The target is a DNA polymerase III epsilon subunit-like protein from Streptomycetaceae, possibly a single domain of it.

Target sequence: MRSQGYAVVDLETTGSSPWRHRIVEVGVVLMDADARPQGEFETLLCPDSPVGPTHIHGIRQQDVTDAPAFADVAPHLLRLLRGRVFVAHNARCDLSFLAREYERLDIGLPEVPWLCTMRMAELHLPPLPAPSLTACRRAAGLPAHRAHTALGDARATAELFRRYAAMYPSRPVAWGGLLRRAAGMRWPEEGWAVHAGTSGAKGNDRRPPAVPRSGRSGE

Starting nanobody, numbered sequentially like the target: QVQLVESGGGLVQAGGSLRLSCAASGFTARPSADRWYRQAPGKEREWVAAIVIRRGETYYADSVKGRFTISRDNAKNTVYLQMNSLKPEDTAVYYCNVEFRLGKHMRLYYWGQGTQVTVSA

Backbone model:
Amino acid sequence: MRSQGYAVVDLETTGSSPWRHRIVEVGVVLMDADARPQGEFETLLCPDSPVGPTHIHGIRQQDVTDAPAFADVAPHLLRLLRGRVFVAHNARCDLSFLAREYERLDIGLPEVPWLCTMRMAELHLPPLPAPSLTACRRAAGLPAHRAHTALGDARATAELFRRYAAMYPSRPVAWGGLLRRAAGMRWPEEGWAVHAGTSGAKGNDRRPPAVPRSGRSGE
Amino acid sequence: QVQLVESGGGLVQAGGSLRLSCAASGFTARPSADRWYRQAPGKEREWVAAIVIRRGETYYADSVKGRFTISRDNAKNTVYLQMNSLKPEDTAVYYCNVEFRLGKHMRLYYWGQGTQVTVSA
């Protein structure tokens, strides 16, 4: 069974409760089994409710007025996650948000194998007062992180994950087990959504030049 | 399944030239932009050049402007980076990146596996 690797995910939400709050931004960095980047995905989402604390996530209500609903994005996102180990900084929280969004569509997200870069800090970094992404990155010797988008934070998490991976001469046996489990997992069938991949139409930090650059729009 | 394959890297002396290619396949939609990035050992990956596919407009990082040229063959879905007047500081792994816009807010990006460029003094 061939493993596909990892999906590093970051979410921005309208609040802290997966049952009451909604996802407003998704960022994904896909990595192969050697933790090398393969692709990326980002989108804003219209949450069907107020966007919540703009001062925290930088997203205003007008930024999402014409954004897709989660239902419009759900099939694309499922294809990105399928067959991969889920990676996030506080992964259980992000998986709870995703599970609730799919559940609202009557779709059972499988019990995806996951790794949490926040929990991995306990094994790989000196003790920290708070294992925030910023603190963990600094302790790992990574440059200061300044992105304020879900994709920017997913990239920062992916760099931290790669730093943890580089601390081993070869992939840990436990990660190989997760990769094999992810590869063999059953996923919801693709025919359930007819609106996938259509239309229309992002942001907060400094915008790039008129031509998009990797490393995030400075929007 | 989208695949990007870089080629054309190698060892070259300072002042020399190389032409990188990135052949793309497996697209289900028209790409919107192609970009080249590079990463030297111990440094962050940095953007080098971009081409907007619909209009053909090109853009360059200041460090390579006037020396590098990005171009695209739309029929072959292949993007090129012509690198002239190479310097030792251009030594890096070069990656191509393709952007798809699936409407106003959804963006997909794919990365190649990279090709090594080494410029010796």

Every structure and binding outcome here comes from computation, not experiment.

Trial 1. What does Y59N do to the starting design? The binder's Tyr59, in CDR2, has no consistent contact with the target.

Result: The substitution is predicted to be neutral. The pose shifts, but Asn59 finds no lasting partner either, so there is probably little to gain or lose. The starting design remains the current lead.

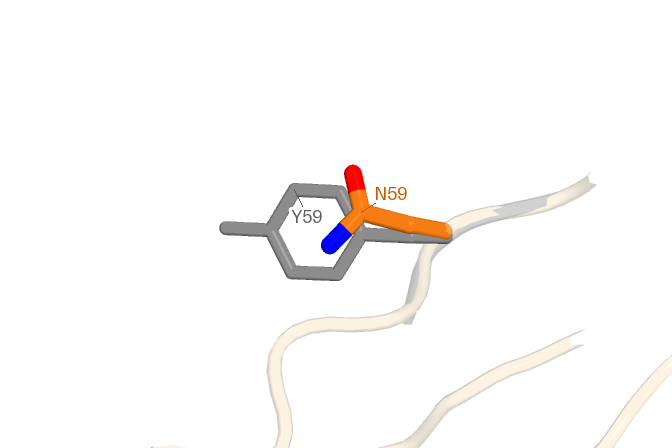
Y59N, with the old binder overlaid on the new pose and no target residue near enough to draw; close-ups show old side chains in gray, new ones in orange and target residues in blue. In every panel, a dashed line is a polar contact in that particular model; the text follows the consensus of the predictions, so the two can differ.

Trial 2. How does L102T/R107H fare in CDR3? Leu102 grazes the target's His76, Gly197 and Thr198, while Arg107 forms a backbone-to-backbone hydrogen bond with the target's Glu42.

Result: The pair is predicted to be strongly deleterious and is dropped. No reliable pose emerges, so the contacts cannot tell us why, or which substitution is responsible.

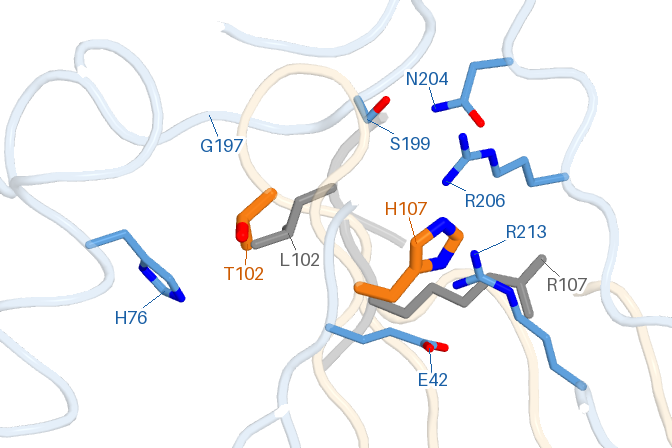
L102T/R107H, with target residues including Glu42, His76 and Gly197.

Trial 3. What happens when G103A adds a methyl group to CDR3? Gly103 only brushes the target's Gly200 and Ala201.

Result: This variant is predicted to bind better and becomes the current lead. Ala103 holds no steady contact itself, but the pose shifts and the binder's Met106 now packs against the target's Pro68. Alanine allows fewer backbone conformations than glycine, so it may help settle the loop.

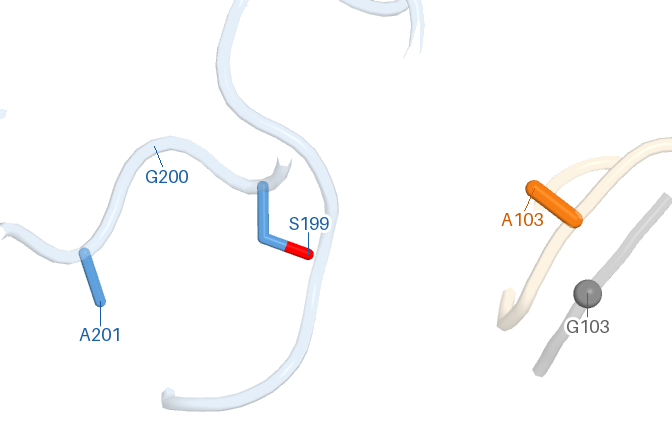
G103A beside the target's Ser199, Gly200 and Ala201.

Trial 4. What is the effect of M106R/R107K? The binder's Met106 lies against a largely nonpolar target patch of Phe41, Thr43, Pro68, Val73 and His76, and Arg107 bonds to the backbone of the target's Glu42.

Result: Predicted binding is far worse, with no trustworthy pose, and the current lead stays. Forcing a charged arginine into that patch is a plausible cause, though Lys107 may contribute.

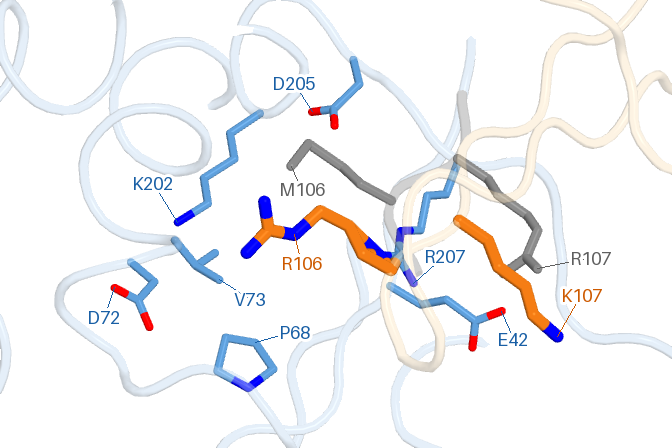
M106R/R107K, with target residues including Glu42, Pro68 and Val73.

Trial 5. What about M106S alone, which puts a small polar side chain where methionine meets that same patch?

Result: It is inferior by the score and is not kept. Ser106 hydrogen-bonds to the target's Thr43, and in a shifted pose the binder's Leu102 reaches the target's Phe41, but the methionine's packing is gone. A hydrogen bond seems a poor exchange for filling this hydrophobic site.

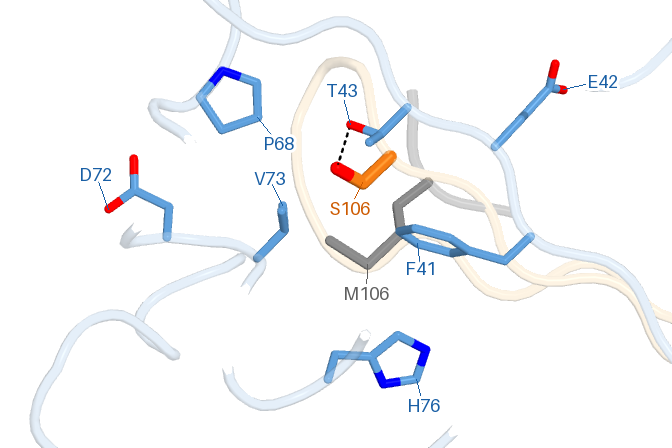
M106S among target residues including Phe41, Thr43, Pro68, Val73 and His76.

Trial 6. How does M106S/R107Y compare with the current lead? Met106 again starts on its nonpolar patch, and Arg107 holds the target's Glu42 only through the backbone.

Result: The pair is predicted to be neutral, leaving the current lead in place. Ser106 bonds to the target's Thr43 as before, while Tyr107 keeps the backbone bond and packs against the target's Glu42 and Arg213. The pose shifts: the binder's Glu99 forms a salt bridge with Arg213, its Arg35 comes close to that same positive charge, and its Trp111 loses a backbone bond to the target's Gln38. Since M106S alone is deleterious, the tyrosine appears to make up the loss.

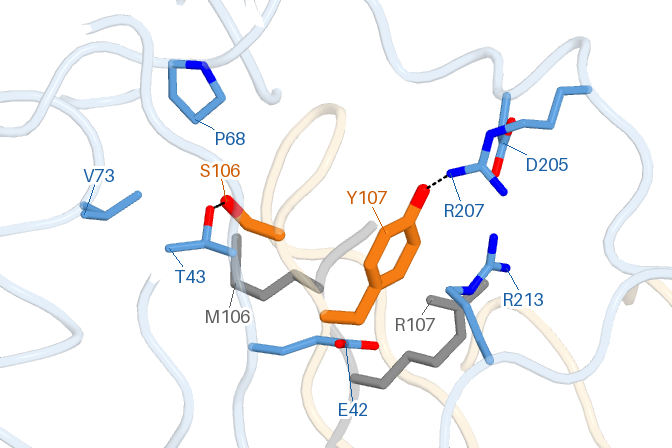
M106S/R107Y, with target residues including Glu42, Thr43 and Arg213.

Trial 7. What follows from K104R/H105W in CDR3? Lys104 packs and forms a salt bridge with the target's Asp66. His105 hydrogen-bonds to Asp66 and, through a backbone link, to Thr43, and it packs against Leu44, Asp66, Ala67 and Pro68 of the target.

Result: The design is predicted to bind worse and is set aside. Arg104 retains the salt bridge and Trp105 much of the packing, but neither packs on Asp66 and the hydrogen bond to it disappears. So does the backbone bond from the binder's Trp111 to the target's Gln38. The larger ring may fit poorly, although this pair cannot separate the effects.

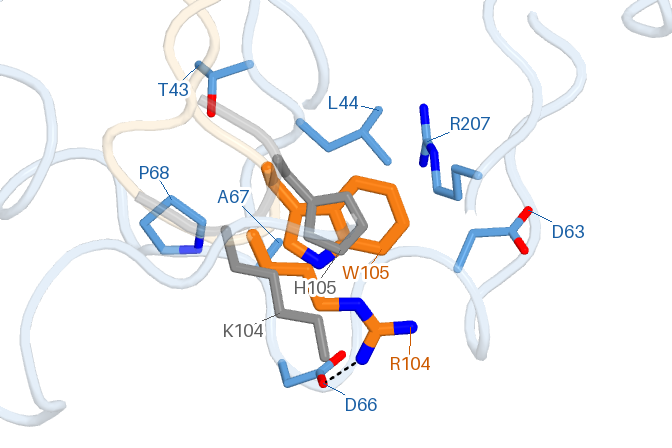
K104R/H105W, with target residues including Thr43, Leu44, Asp66 and Pro68.

Trial 8. And K104R/R107Y? In the current lead, Lys104 pairs with the target's Asp66 and Arg107 with the backbone of its Glu42.

Result: This combination is superior by the score, and both substitutions join G103A in the current lead. Arg104 keeps the salt bridge and packs against the target's Asp66 and Gly203, while Tyr107 adds packing on Glu42 to its backbone bond. A benefit from the tyrosine would agree with trial 6, but neither substitution is isolated here.

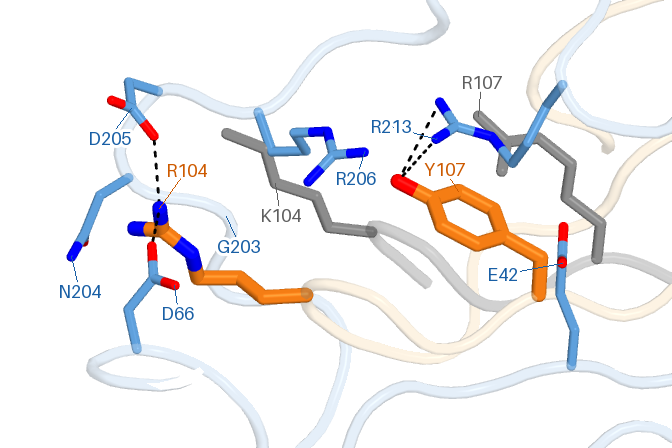
K104R/R107Y, with target residues including Glu42, Asp66 and Gly203.

Trial 9. What comes of removing a CDR1 side chain with R35G? Arg35 makes only glancing contact with the target's Pro209 and Val211.

Result: The predicted effect is neutral, so Arg35 stays. Gly35 skims the target's Ala210, the binder's Tyr37 bonds to that residue's backbone, and the binder's Trp47 packs against the target's Val211. This stretch of target seems able to settle in different ways at little cost.

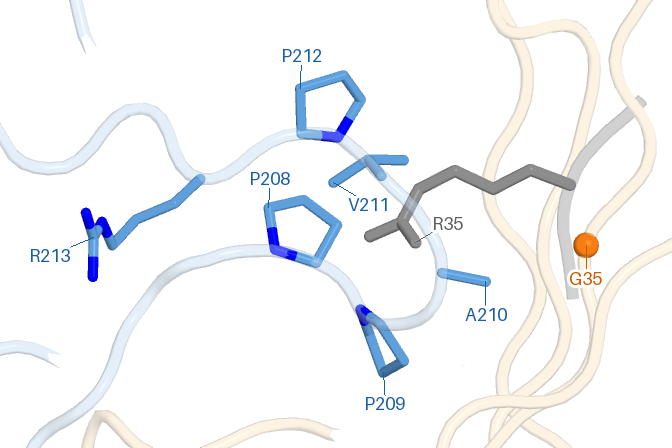
R35G beside the target's Pro208 to Arg213 stretch.

Trial 10. How does V52T/Y107R perform? Val52, in CDR2, has no persistent target contact, while Tyr107 both packs against the target's Glu42 and bonds to its backbone.

Result: The pair is predicted to be deleterious and is discarded. Thr52 gains packing on the target's Pro209, but Arg107 keeps only the backbone bond, and the binder's His105 loses a backbone bond to the target's Leu44. Losing the ring is the likelier cause given trials 6 and 8, though Thr52 may play a part.

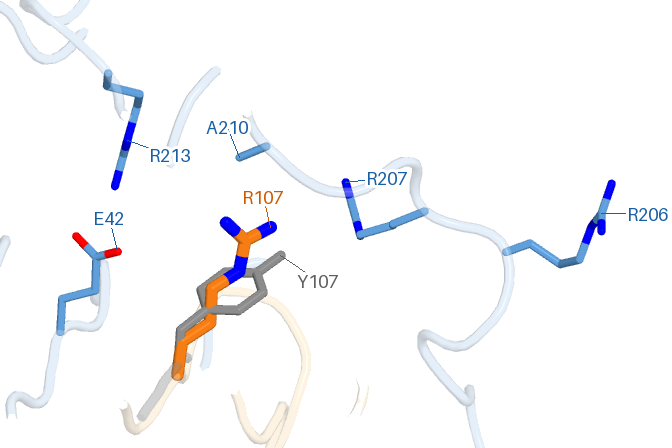
Y107R, with target residues including Glu42 and Arg213.

Trial 11. What does a proline do in CDR2, as R55P? Arg55 has no regular partner on the target.

Result: The score is about level, and the current lead is unchanged. Pro55 also stays out of contact, which probably explains the tolerance. The binder's Trp47 picks up packing on the target's Val211 without evident benefit.

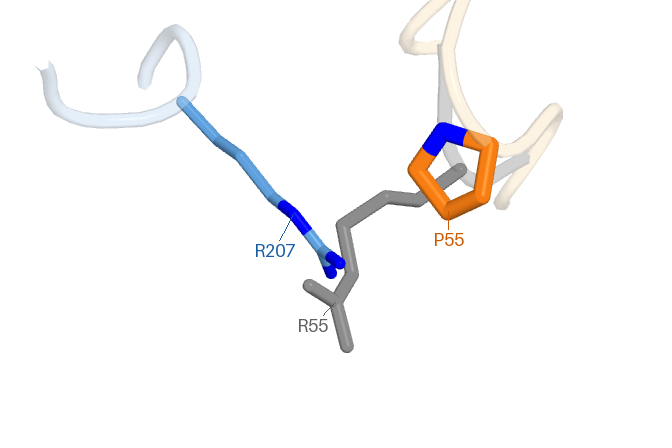
R55P near the target's Arg207.

Trial 12. What happens with A103L/H105G? Ala103 now lightly touches the target's Ala201. His105 packs against the target's Leu44 and Asp66 to Pro68, hydrogen-bonds to Asp66, and has backbone links to Thr43 and Leu44.

Result: The variant is inferior by the score and goes no further. Leu103 reaches the target's Pro68 and Asp72, but Gly105 retains only the backbone links. The new packing probably cannot replace what the histidine side chain supplies.

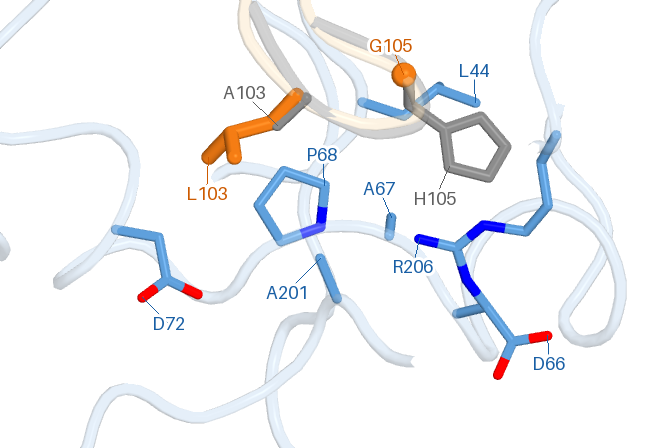
A103L/H105G, with target residues including Leu44, Asp66, Pro68 and Asp72.

Trial 13. How about A103F by itself, placing a ring where alanine just reaches the target's Ala201?

Result: It is predicted to be neutral, and Ala103 is retained. Phe103 packs against the target's Pro68, Asp72 and Gly200, and the binder's Arg104 gains a bond to the backbone of the target's Asp66, yet these contacts bring no clear advantage. Bulk is tolerated here, which points toward Gly105 as the liability in trial 12.

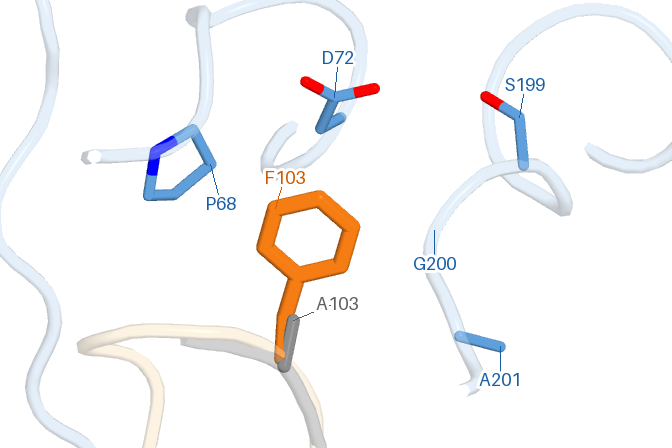
A103F, with target residues including Pro68, Asp72 and Gly200.

Trial 14. What is the outcome of E99D/Y110T, at the two ends of CDR3? Glu99 has no stable target contact in the current lead, and Tyr110 rests on the target's Gly39.

Result: This design is predicted to bind far worse and is rejected. Asp99 grazes the target's Pro209, and Thr110 only skims its Gln38 and Gly39. The lost aromatic packing may matter, as may a change in loop shape, but the contacts alone do not explain so large a drop.

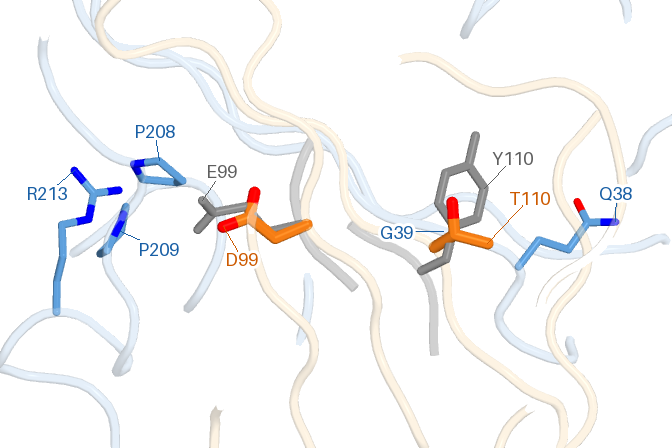
E99D/Y110T, with target residues including Gln38, Gly39 and Pro209.

Trial 15. What does A29Y do in CDR1? Ala29 makes no sustained contact with the target.

Result: The substitution is predicted to be beneficial and enters the current lead. Tyr29 hydrogen-bonds to the target's His76 and packs against His76 and Gly197. Elsewhere, the binder's Tyr109 trades packing on the target's Leu151 for a hydrogen bond to its Arg213. The long, polar-tipped ring likely spans a gap that alanine cannot, extending the interface beyond CDR3.

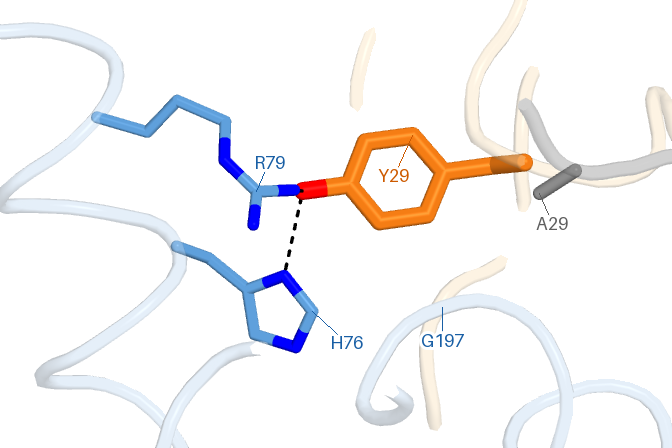
A29Y, with the old binder overlaid on the new pose, beside the target's His76, Arg79 and Gly197.

Trial 16. What changes with Y107W? Tyr107 now packs against the target's Arg213 and bonds to the backbone of its Glu42.

Result: Predicted binding is about the same, so tyrosine stays. Trp107 keeps the backbone bond and packs against both target residues, while the binder's Leu102 gains contact with the target's Phe41. Either large aromatic side chain seems to serve.

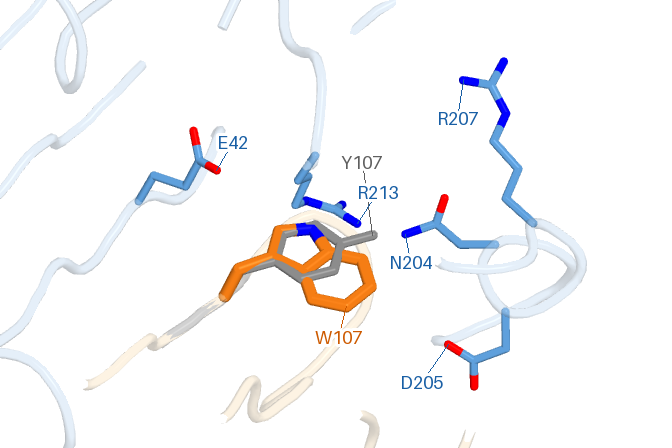
Y107W, with target residues including Glu42 and Arg213.

The best design overall carries A29Y/G103A/K104R/R107Y. It is predicted to bind far better than the starting nanobody, with a confidently modelled interface.

Final sequence: QVQLVESGGGLVQAGGSLRLSCAASGFTYRPSADRWYRQAPGKEREWVAAIVIRRGETYYADSVKGRFTISRDNAKNTVYLQMNSLKPEDTAVYYCNVEFRLARHMYLYYWGQGTQVTVSA

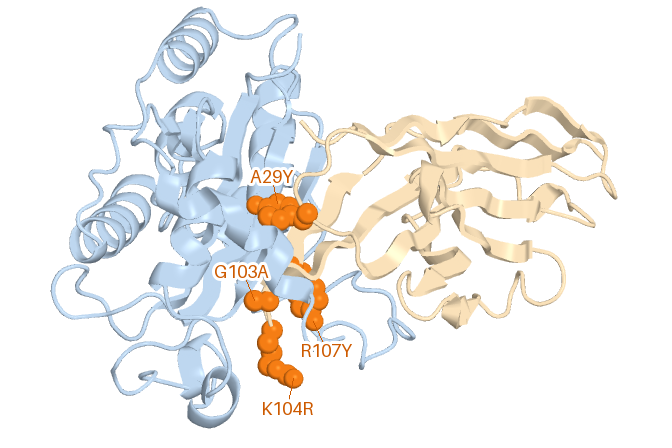
The whole final complex, with the target in pale blue, the binder in pale orange and side chains that differ from the start as orange spheres.

The predictions favor a binder whose CDR3 runs alongside the target's strand from Gln38 to Leu44, secured by backbone hydrogen bonds from binder positions 105, 107, 109 and 111. Along this run, they favor a positive side chain at 104 for the target's Asp66, and histidine at 105 to pack and hydrogen-bond beside it. Position 106 does best with hydrophobic methionine on the target's Phe41, Pro68, Val73 and His76 patch, and 107 with tyrosine or tryptophan near the target's Glu42 and Arg213. The binder's Leu108, Tyr109 and Tyr110 continue the packing along the strand, and its Glu99 pairs with the target's Arg213 in the final model.

Beyond that core, the predictions prefer alanine to glycine at binder position 103, with no further reward for bulk, and tyrosine at 29 to reach the target's His76. The substitutions tried at 35, 55 and 59 make little difference. The predictions argue against a small polar or charged residue at 106 and, on evidence from pairs only, against replacing His105 or making the L102T/R107H or E99D/Y110T changes.